Engineer: The target is 3-hydroxyacyl-CoA dehydrogenase from Curtobacterium, possibly just one domain: MAEQARRVGDVAGRVEPPRLTVVPPPNDVEETARALGLCVAEILTGAREVDSIARWITDEVHRHLQQRAAIASRSRQLGGRSRARALLRVGSVIVCRPADGVAEATVIVHTRSHARAVAMRLEERQGRWRATAVGVL

The starting antibody Fv, numbered sequentially along each chain, is: VH: EVKLEESGGGLVQPGGSMKLSCVASGITFSDYFMSWVRQSPEKGLEWVAEILKKAKNYATHYAASVKGRFTISRDDSKSSVYLQMNNLRPEDTGIYYCTTEKYDENYFEYWGQGTSLTVSS VL: DIVLTQSPASLAVSLGQRATISCRASESANEFETYNMNWFQQRPGQPPKLLIYAISNLASGVPARFSGSGSGTDFSLNIHPMEEDDTAMYFCQQDGLDSITFGGGTKLEIK

A model of the two together, with the target as the first chain:
């Protein structure tokens, strides 16, 4: 169904209104959540350092992710597999906004064998959304 | 009053080394990320390096053009940030500013007056 | 890295009129990217000064005649009304996941 490319240009029919494509700003919370969800998944596979996203996470989340990455690395080493080589792909993203300047997001990230949910609480400060809590299911 | 004062610039030959310093006052220095940004007529403003605060393990990041040649460091007890520059090239010529991020939000709110570096034979 | 292209390179505006400076961001090589767009003023002989952060927010002490906007990859700085003290270079700057970059600058002066 990705081939519904004629939604905007379908002006002849009034049965189905055309879908509008909204281009969000680059600092939008959904775009931020999508990007960070992928980054968190990459961190847990060892493909990305936690420090690379330091500006988008609180000190507490930074410490939490370092601990999670260390556990994941030890598990890969003990399991005898060198690393997860599967490509990571972002699936669905769900964002709700319980309050102004607060968002709760779930980002589904697919590996070769399963999907993981990256849950985040994000808070906006001076135009930047930062993750204040992160959980991986 | 926030004040950032750079020092250590000058004239140096290609392949040489130079160390820049920046002393901060009027802020709780240990809570800030620090950066160096340089400016030349040819390339305009160019971010060079950053060093994060202690809670972020003093992580450092570098522009690709200087990685491997420049080292940023800080001393929180002296409210100072440093830039060690090795194997200097003519394209490193410019005015070097130290700058801070507003409340760790990646916005360069405070800037020094800059120190001039000329790399020429 | 995200390349920022400013236009025009130079602009002359009469006192009291509107000055508009544009900044276009290149597409990111990353599948997903998040960044803010900021604007700086640099008067002759001075360091850059932050004017606008996160697309449209005024920095502390900046007069309301400055404003910023953006849509997609296209961003603008507006100055209205133009005043003599606004003669300066203006730079856009983005801060994203993998890079921090500046535009090439726009020289603004009184016509």
């Amino acid at each position: 169904m990705a081939e519904q490319a004629r939604r905007v240009g379908d002006v002849a029919g009034r049965v189905e209104p055309p879908r509008l494509t909204v281009v969000p700003p680059p600092n939008d919370v959904e775009e931020t959540a999508r990007a960070l969800g992928l980054c968190v998944a990459e961190i847990l596979t060892g493909a990305r350092e936690v420090d690379s996203i330091a500006r988008w996470i609180t000190d507490e989340v930074h410490r939490h992710l370092q601990q999670r990455a260390a556990i994941a690395s030890r598990s890969r080493q003990l399991g005898g597999r060198s690393r997860a080589r599967a490509l990571l792909r972002v699936g669905s993203v769900i964002v709700c906004r319980p309050a102004d300047g607060v968002a709760e997001a779930t980002v589904i990230v697919h590996t070769r064998s399963h999907a993981r949910a990256v849950a985040m609480r994000l808070e906006e400060r001076q135009g930047r959304w930062r993750a204040t809590a992160v959980g991986v299911l | 009053e926030v004040k950032l004062e750079e020092s250590g610039g000058g004239l140096v030959q290609p392949g040489g080394s130079m160390k820049l310093s920046c002393v901060a006052s009027g802020i709780t220095f240990s809570d800030y990320f620090m950066s160096w940004v340089r400016q030349s007529p040819e390339k305009g403003l160019e971010w060079v390096a950053e060093i994060l605060k202690k809670a972020k393990n003093y992580a450092t990041h570098y522009a690709a053009s200087v990685k491997g040649r420049f080292t940023i460091s800080r001393d929180d007890s002296k409210s100072s940030v440093y830039l060690q520059m090795n194997n200097l090239r003519p394209e490193d010529t410019g005015i070097y500013y130290c700058t801070t991020e507003k409340y760790d939000e990646n916005y360069f709110e405070y800037w020094g007056q800059g120190t001039s570096l000329t790399v020429s034979s | 890295d995200i390349v920022l292209t400013q236009s025009p390179a130079s602009l002359a505006v009469s006192l009291g009129q509107r000055a508009t400076i544009s900044c276009r961001a290149s597409e990111s090589a990353n599948e997903f990217e998040t960044y803010n767009m900021n604007w700086f003023q640099q008067r002759p002989g001075q360091p850059p000064k932050l004017l606008i952060y996160a697309i449209s927010n005024l920095a502390s002490g900046v007069p309301a005649r400055f404003s910023g906007s953006g849509s997609g990859t296209d961003f603008s700085l507006n100055i209205h009304p133009m005043e003599e003290d606004d003669t300066a270079m203006y730079f856009c700057q983005q801060d994203g996941l993998d890079s921090i970059t500046f535009g090439g600058g726009t020289k603004l002066e009184i016509k």

Analyst: All structures and binding changes here are computed, and none is measured in a lab.

Engineer: The first candidate has aspartate in place of light-chain Leu97, which rests against the target's Cys39 and Trp56. What happens?

Analyst: Predicted affinity is far lower, with no reliable binding pose. Burying a charge against that hydrophobic patch is probably costly.

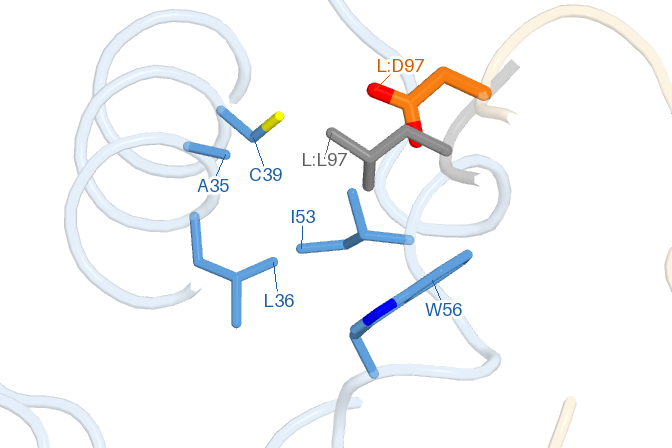
Aspartate in place of light-chain Leu97 near the target's Cys39 and Trp56, with the old side chain gray, the new one orange and target residues blue. Throughout, dashed lines are the polar contacts of just the one model drawn; the discussion ignores those that don't recur across predictions.

Engineer: What about serine in place of heavy-chain Lys56? The lysine forms a salt bridge with the target's Asp59, touches His62 and hydrogen-bonds to the backbone at Ala54 and Ile57.

Analyst: That is expected to reduce affinity sharply. Serine only grazes the target's His62, and the pose shifts. It likely lacks the reach and charge to anchor this loop.

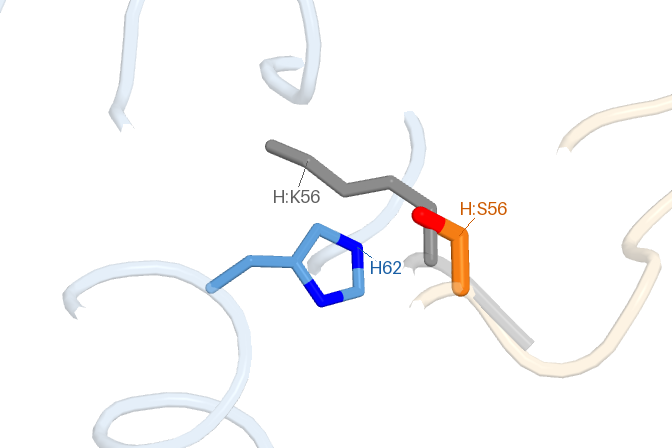
Serine in place of heavy-chain Lys56, with the target's His62.

Engineer: Next come methionine in place of heavy-chain Leu52, and serines in place of light-chain Thr34 and Asp95. On the target, the leucine grazes Ala54, the threonine hydrogen-bonds to Pro26 and Thr32 and touches Trp56, and the aspartate pairs with Arg128.

Analyst: This candidate comes out far behind in the prediction. No dependable pose emerges, so the swaps can't be judged separately.

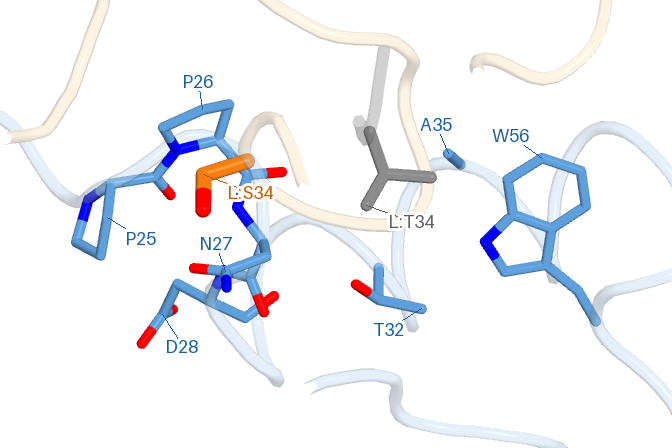
Serine in place of light-chain Thr34, near the target's Pro26, Thr32 and Trp56.

Engineer: And aspartate in place of heavy-chain Asn106, which lies against the target's Arg55 and Arg128?

Analyst: It underperforms in silico. The aspartate forms salt bridges with the target's Arg128 and Arg130 but leaves Arg55. The new pairs may not repay the cost of stripping water from a charge.

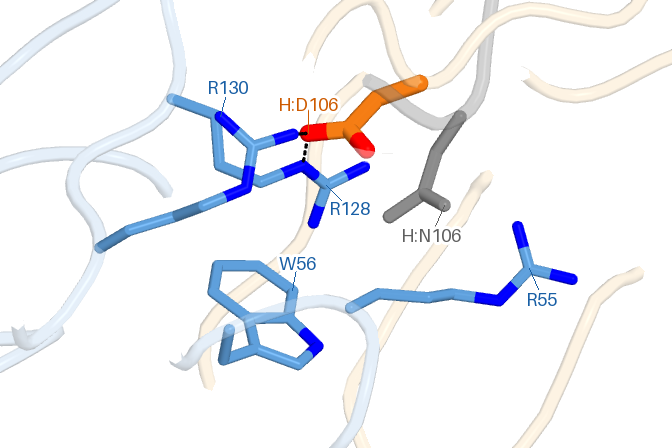
Aspartate in place of heavy-chain Asn106, with the target's Arg55, Arg128 and Arg130.

Engineer: Take histidine in place of heavy-chain Lys102, aspartate in place of heavy-chain Glu105 and methionine in place of light-chain Gly96. The lysine has no stable contact, the glutamate brushes the target's Gln126 and Arg130, and the glycine brushes its Trp56.

Analyst: Predicted affinity drops steeply, and the pose is uncertain. Such faint contacts don't explain it, though altered loop shapes might.

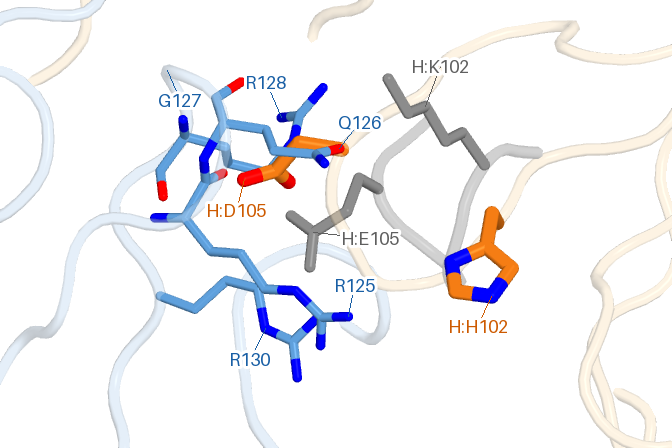
Histidine and aspartate in place of heavy-chain Lys102 and Glu105, near the target's Gln126 and Arg130.

Engineer: How about asparagine in place of heavy-chain Tyr103, with phenylalanine and leucine in place of light-chain Glu33 and Tyr35? Tyr103 skims the target's Arg130, and Glu33 its Pro26 and Glu31. Tyr35 lies on the target's Pro26 and makes backbone hydrogen bonds with Pro26 and Asn27.

Analyst: Together they underperform badly in silico, without a credible pose. Losing the ring against proline could contribute, but that swap isn't isolated.

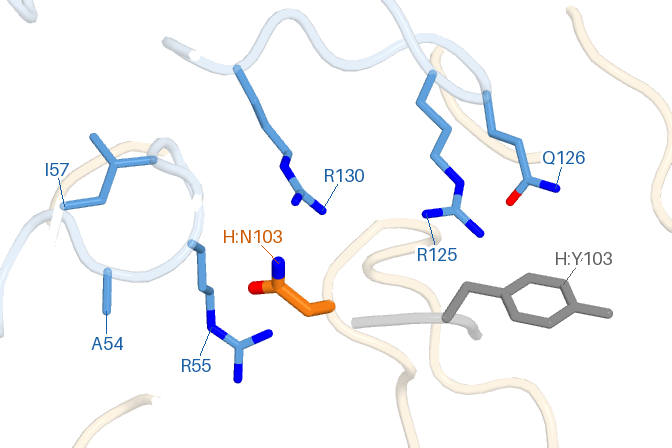
Asparagine in place of heavy-chain Tyr103, near the target's Arg125 and Arg130.

Engineer: Suppose we put histidine in place of heavy-chain Tyr103, with glycine and methionine in place of light-chain Asp95 and Leu97. Those residues meet the target at Arg130, Arg128 and the Cys39 and Trp56 patch, respectively.

Analyst: The combination is expected to reduce affinity greatly. The complex is too uncertain to show which swap matters.

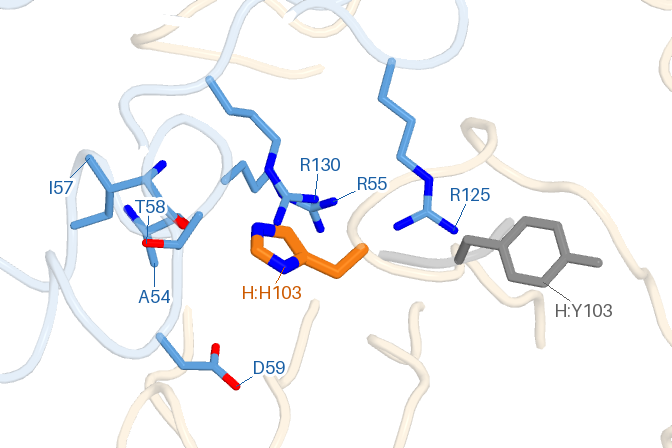
Histidine in place of heavy-chain Tyr103, near the target's Arg55, Thr58 and Arg130.

Engineer: What does tryptophan do in place of heavy-chain Glu50, which has a salt bridge with the target's Arg55?

Analyst: Predicted affinity is about unchanged. The ring only brushes the target's Asp51 and Arg55, while light-chain Leu97 picks up its Ile53. The bridge seems dispensable, perhaps because heavy-chain Glu101 also pairs with that arginine. The starting Fv remains the best design so far.

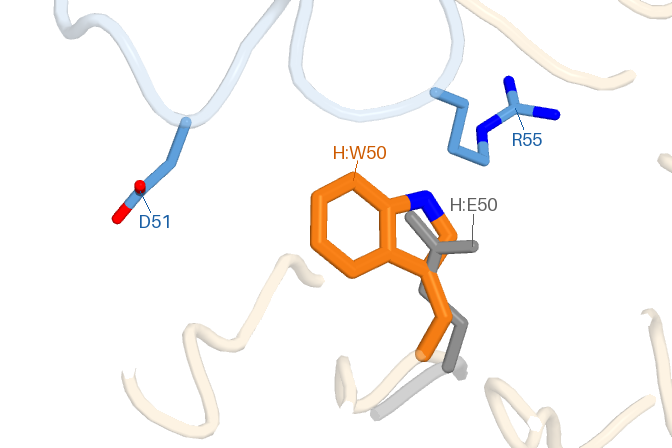
Tryptophan in place of heavy-chain Glu50, with the target's Asp51 and Arg55.

Engineer: Now aspartate in place of heavy-chain Asn106 joins tyrosine and proline in place of light-chain Asn36 and Ser99. Asn106 touches the target's Arg55 and Arg128, Asn36 hydrogen-bonds to its Asn27 and Gly127, and Ser99 has no lasting contact.

Analyst: They fall far behind in the prediction, with no settled pose. The aspartate alone costs less, so the light-chain swaps probably add to the loss.

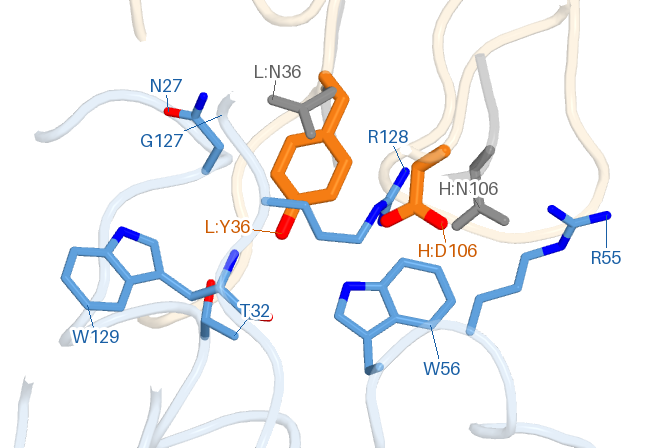
Tyrosine in place of light-chain Asn36 and aspartate in place of heavy-chain Asn106, near the target's Asn27 and Arg128.

Engineer: Consider serine and arginine in place of heavy-chain Asn57 and Tyr107, plus valine in place of light-chain Leu97. The asparagine hydrogen-bonds to the target's Gln66, the tyrosine to its Gln126 backbone, and the leucine covers its Cys39 and Trp56.

Analyst: Predicted affinity is much lower, and the pose is unreliable. Arginine may be repelled by the target's arginines, and valine may be too short, but neither is tested alone.

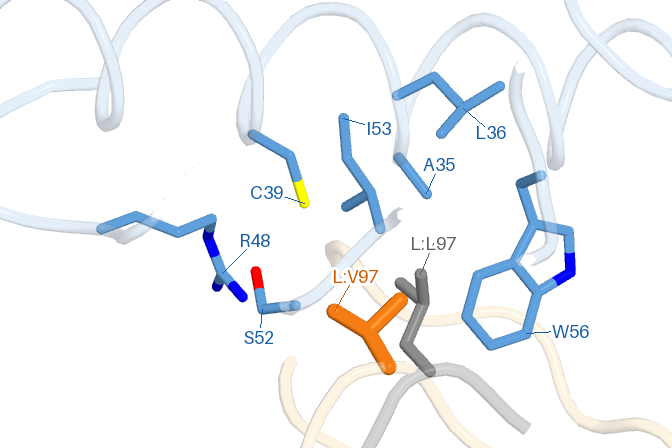
Valine in place of light-chain Leu97, near the target's Cys39, Ile53 and Trp56.

Engineer: And just aspartate in place of light-chain Glu31, which hardly reaches the target's Leu38?

Analyst: It underperforms by a wide margin in silico, yielding no trustworthy pose. That one faint contact doesn't account for the loss.

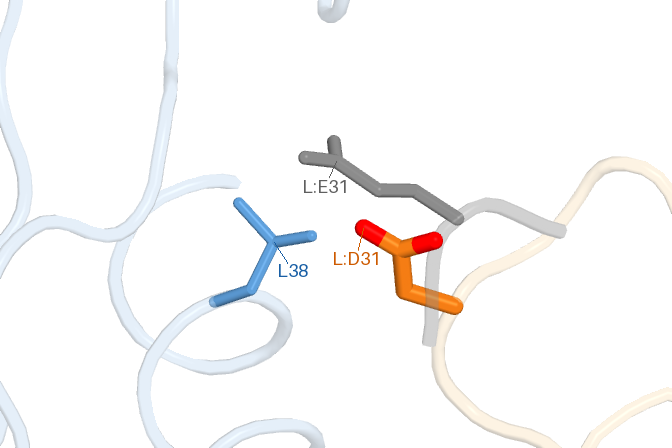
Aspartate in place of light-chain Glu31, with the target's Leu38.

Engineer: Another candidate has serine and phenylalanine in place of heavy-chain Asn57 and Tyr103, and glycine in place of light-chain Glu33. The asparagine bonds to the target's Gln66, while the others skim its Arg130 and its Pro26 and Glu31, respectively.

Analyst: It comes out well behind in the prediction. The pose shifts, and the phenylalanine meets the target's Ile57, Thr58 and Arg130. But serine drops the Gln66 bond, and light-chain Phe32 leaves the target's Arg34 and Val90. Those losses may outweigh the gains.

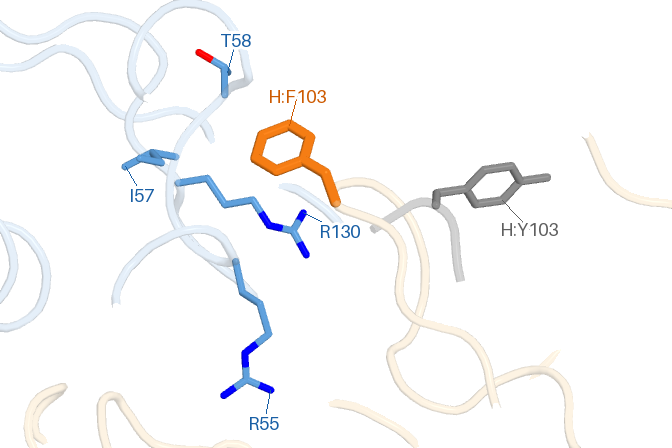
Phenylalanine in place of heavy-chain Tyr103, with the target's Ile57, Thr58 and Arg130.

Engineer: What about glutamate and aspartate in place of heavy-chain Asp104 and Glu105, with tyrosine in place of light-chain Asp95? The heavy-chain acids lightly touch the target's Arg130, with Glu105 also near its Gln126, and Asp95 pairs with its Arg128.

Analyst: A large drop in affinity is predicted, with no firm pose. The heavy-chain charges are preserved, so their reach or the tyrosine could be responsible.

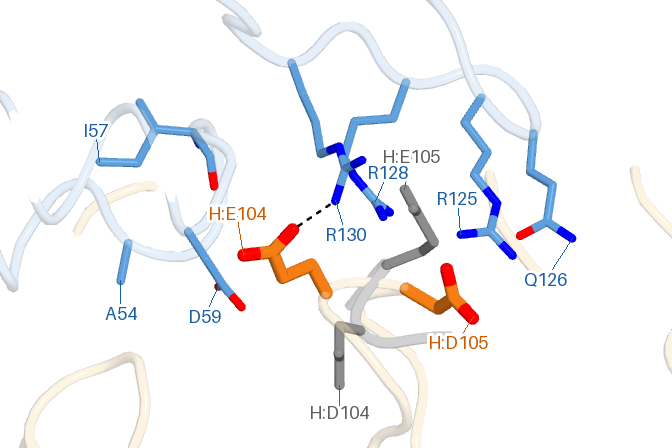
Glutamate and aspartate in place of heavy-chain Asp104 and Glu105, near the target's Arg125 and Arg130.

Engineer: Then there is histidine in place of heavy-chain Asn57, with asparagine and phenylalanine in place of light-chain Phe32 and Asn36. On the target, Phe32 covers Arg34, Ala35, Leu38 and Val90, while the asparagines bond to Gln66 and to Asn27 and Gly127, respectively.

Analyst: Predicted affinity is lower. Histidine keeps the bond to the target's Gln66, but the new asparagine retains only Leu38. The new phenylalanine lies against the target's Asn27, Trp56 and Arg128 without the old hydrogen bonds. Either light-chain swap could explain the loss.

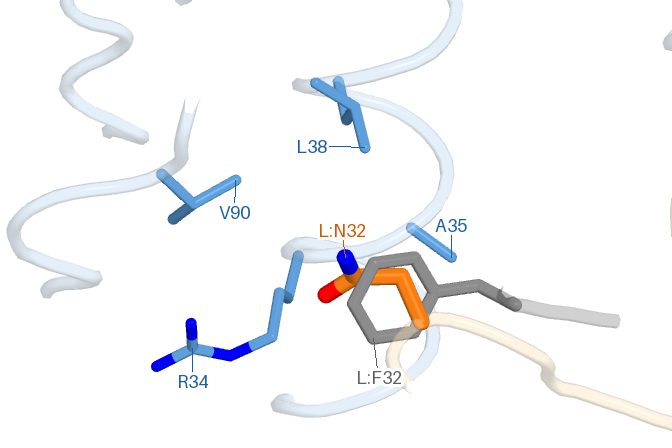
Asparagine in place of light-chain Phe32, with the target's Arg34, Ala35, Leu38 and Val90.

Engineer: How does asparagine fare in place of light-chain Tyr53, a framework residue resting on the target's Gln126?

Analyst: It is expected to enhance affinity, and this becomes the best design so far. Asparagine hydrogen-bonds to the target's Gln126 backbone and Arg128, and heavy-chain Tyr103 settles against its Arg130. A small amide probably suits this polar loop better than a bulky ring.

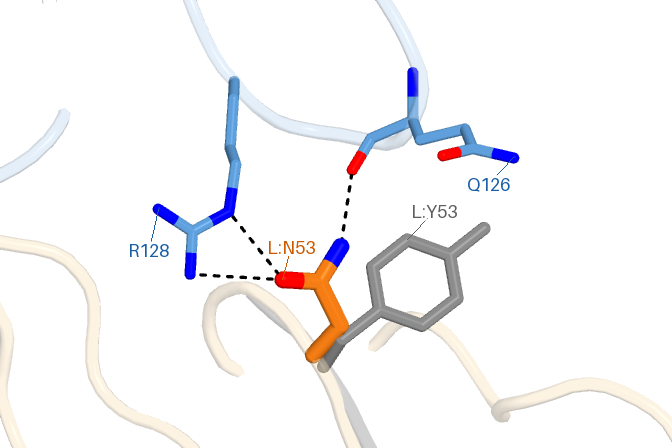
Asparagine in place of light-chain Tyr53, with the target's Gln126 and Arg128.

Engineer: On that design, take phenylalanine in place of heavy-chain Tyr103, with isoleucine and leucine in place of light-chain Thr34 and Asp95. On the target, the tyrosine now touches Thr58 and Arg130, the threonine bonds to Pro26 and Thr32, and the aspartate pairs with Arg128.

Analyst: This outperforms the best design so far in silico, and all three swaps carry forward. Phenylalanine lies along the target's Arg125, Arg128, Trp129 and Arg130. Isoleucine meets its Glu31, Thr32, Ala35 and Trp56, and leucine meets its Arg55. Heavy-chain Asp104 also gains a salt bridge with the target's Arg130.

Nonpolar packing plausibly repays the lost polar bonds, but no single swap earns the credit. The same phenylalanine appears in an earlier losing candidate, so context seems to matter.

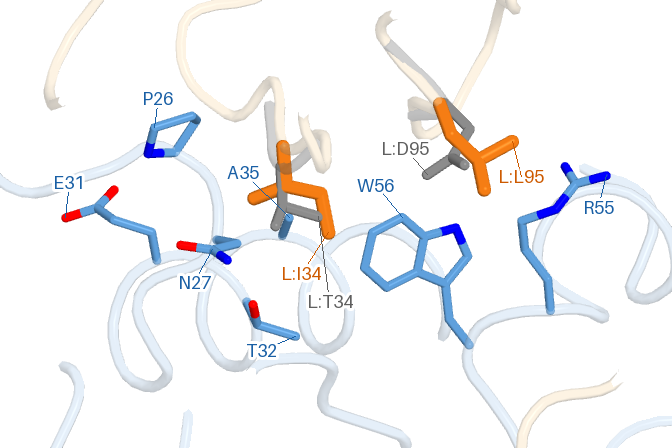
Isoleucine and leucine in place of light-chain Thr34 and Asp95, with the target's Thr32, Ala35, Arg55 and Trp56.

Engineer: From there, what about glutamine in place of heavy-chain Asp104, now salt-bridged to the target's Arg125 and Arg130?

Analyst: It comes out behind in the prediction. Glutamine still touches the target's Arg125 but loses the bridges, and heavy-chain Phe103 slips off its Trp129. The negative charge likely holds this loop in position.

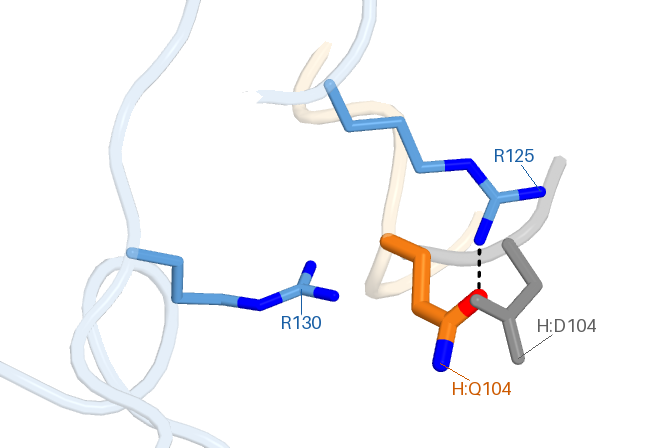
Glutamine in place of heavy-chain Asp104, with the target's Arg125 and Arg130.

Engineer: Which design is best overall?

Analyst: The one with heavy-chain Phe103 and light-chain Ile34, Asn53 and Leu95. Its predicted affinity is higher than the starting Fv's, and its interface is modelled confidently: VH: EVKLEESGGGLVQPGGSMKLSCVASGITFSDYFMSWVRQSPEKGLEWVAEILKKAKNYATHYAASVKGRFTISRDDSKSSVYLQMNNLRPEDTGIYYCTTEKFDENYFEYWGQGTSLTVSS VL: DIVLTQSPASLAVSLGQRATISCRASESANEFEIYNMNWFQQRPGQPPKLLINAISNLASGVPARFSGSGSGTDFSLNIHPMEEDDTAMYFCQQLGLDSITFGGGTKLEIK

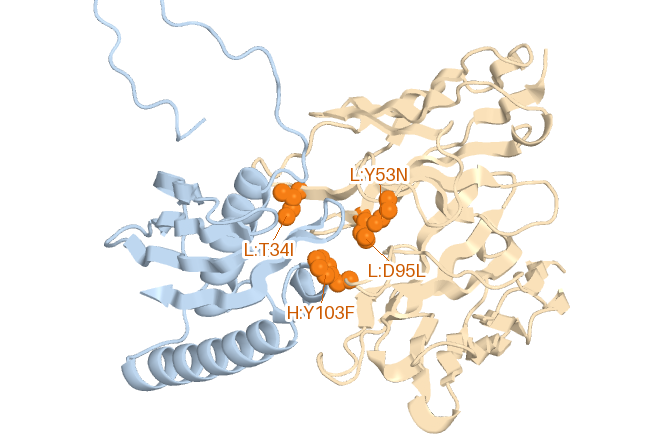
The final complex, with the target pale blue, the binder pale orange and side chains that differ from the start as orange spheres.

Engineer: What does this target want from a binder?

Analyst: The predictions favor hydrophobic light-chain residues against the target's helices: Leu97 at Cys39 and Trp56, Phe32 at Ala35, Leu38 and Val90, and, as a set with heavy-chain Phe103, Ile34 and Leu95. On the heavy chain, they favor a long, positive Lys56 at the target's Asp59, and an acidic Asp104 beside Phe103 at its Arg125 and Arg130. A small amide at light-chain position 53 is favored too, although its direct bonds don't persist in the final model.

They argue against a charge at light-chain position 97, shortening heavy-chain Lys56 or light-chain Glu31, and neutralizing heavy-chain Asp104. Nor does every target arginine need another acid: aspartate at heavy-chain position 106 adds salt bridges yet lowers predicted affinity.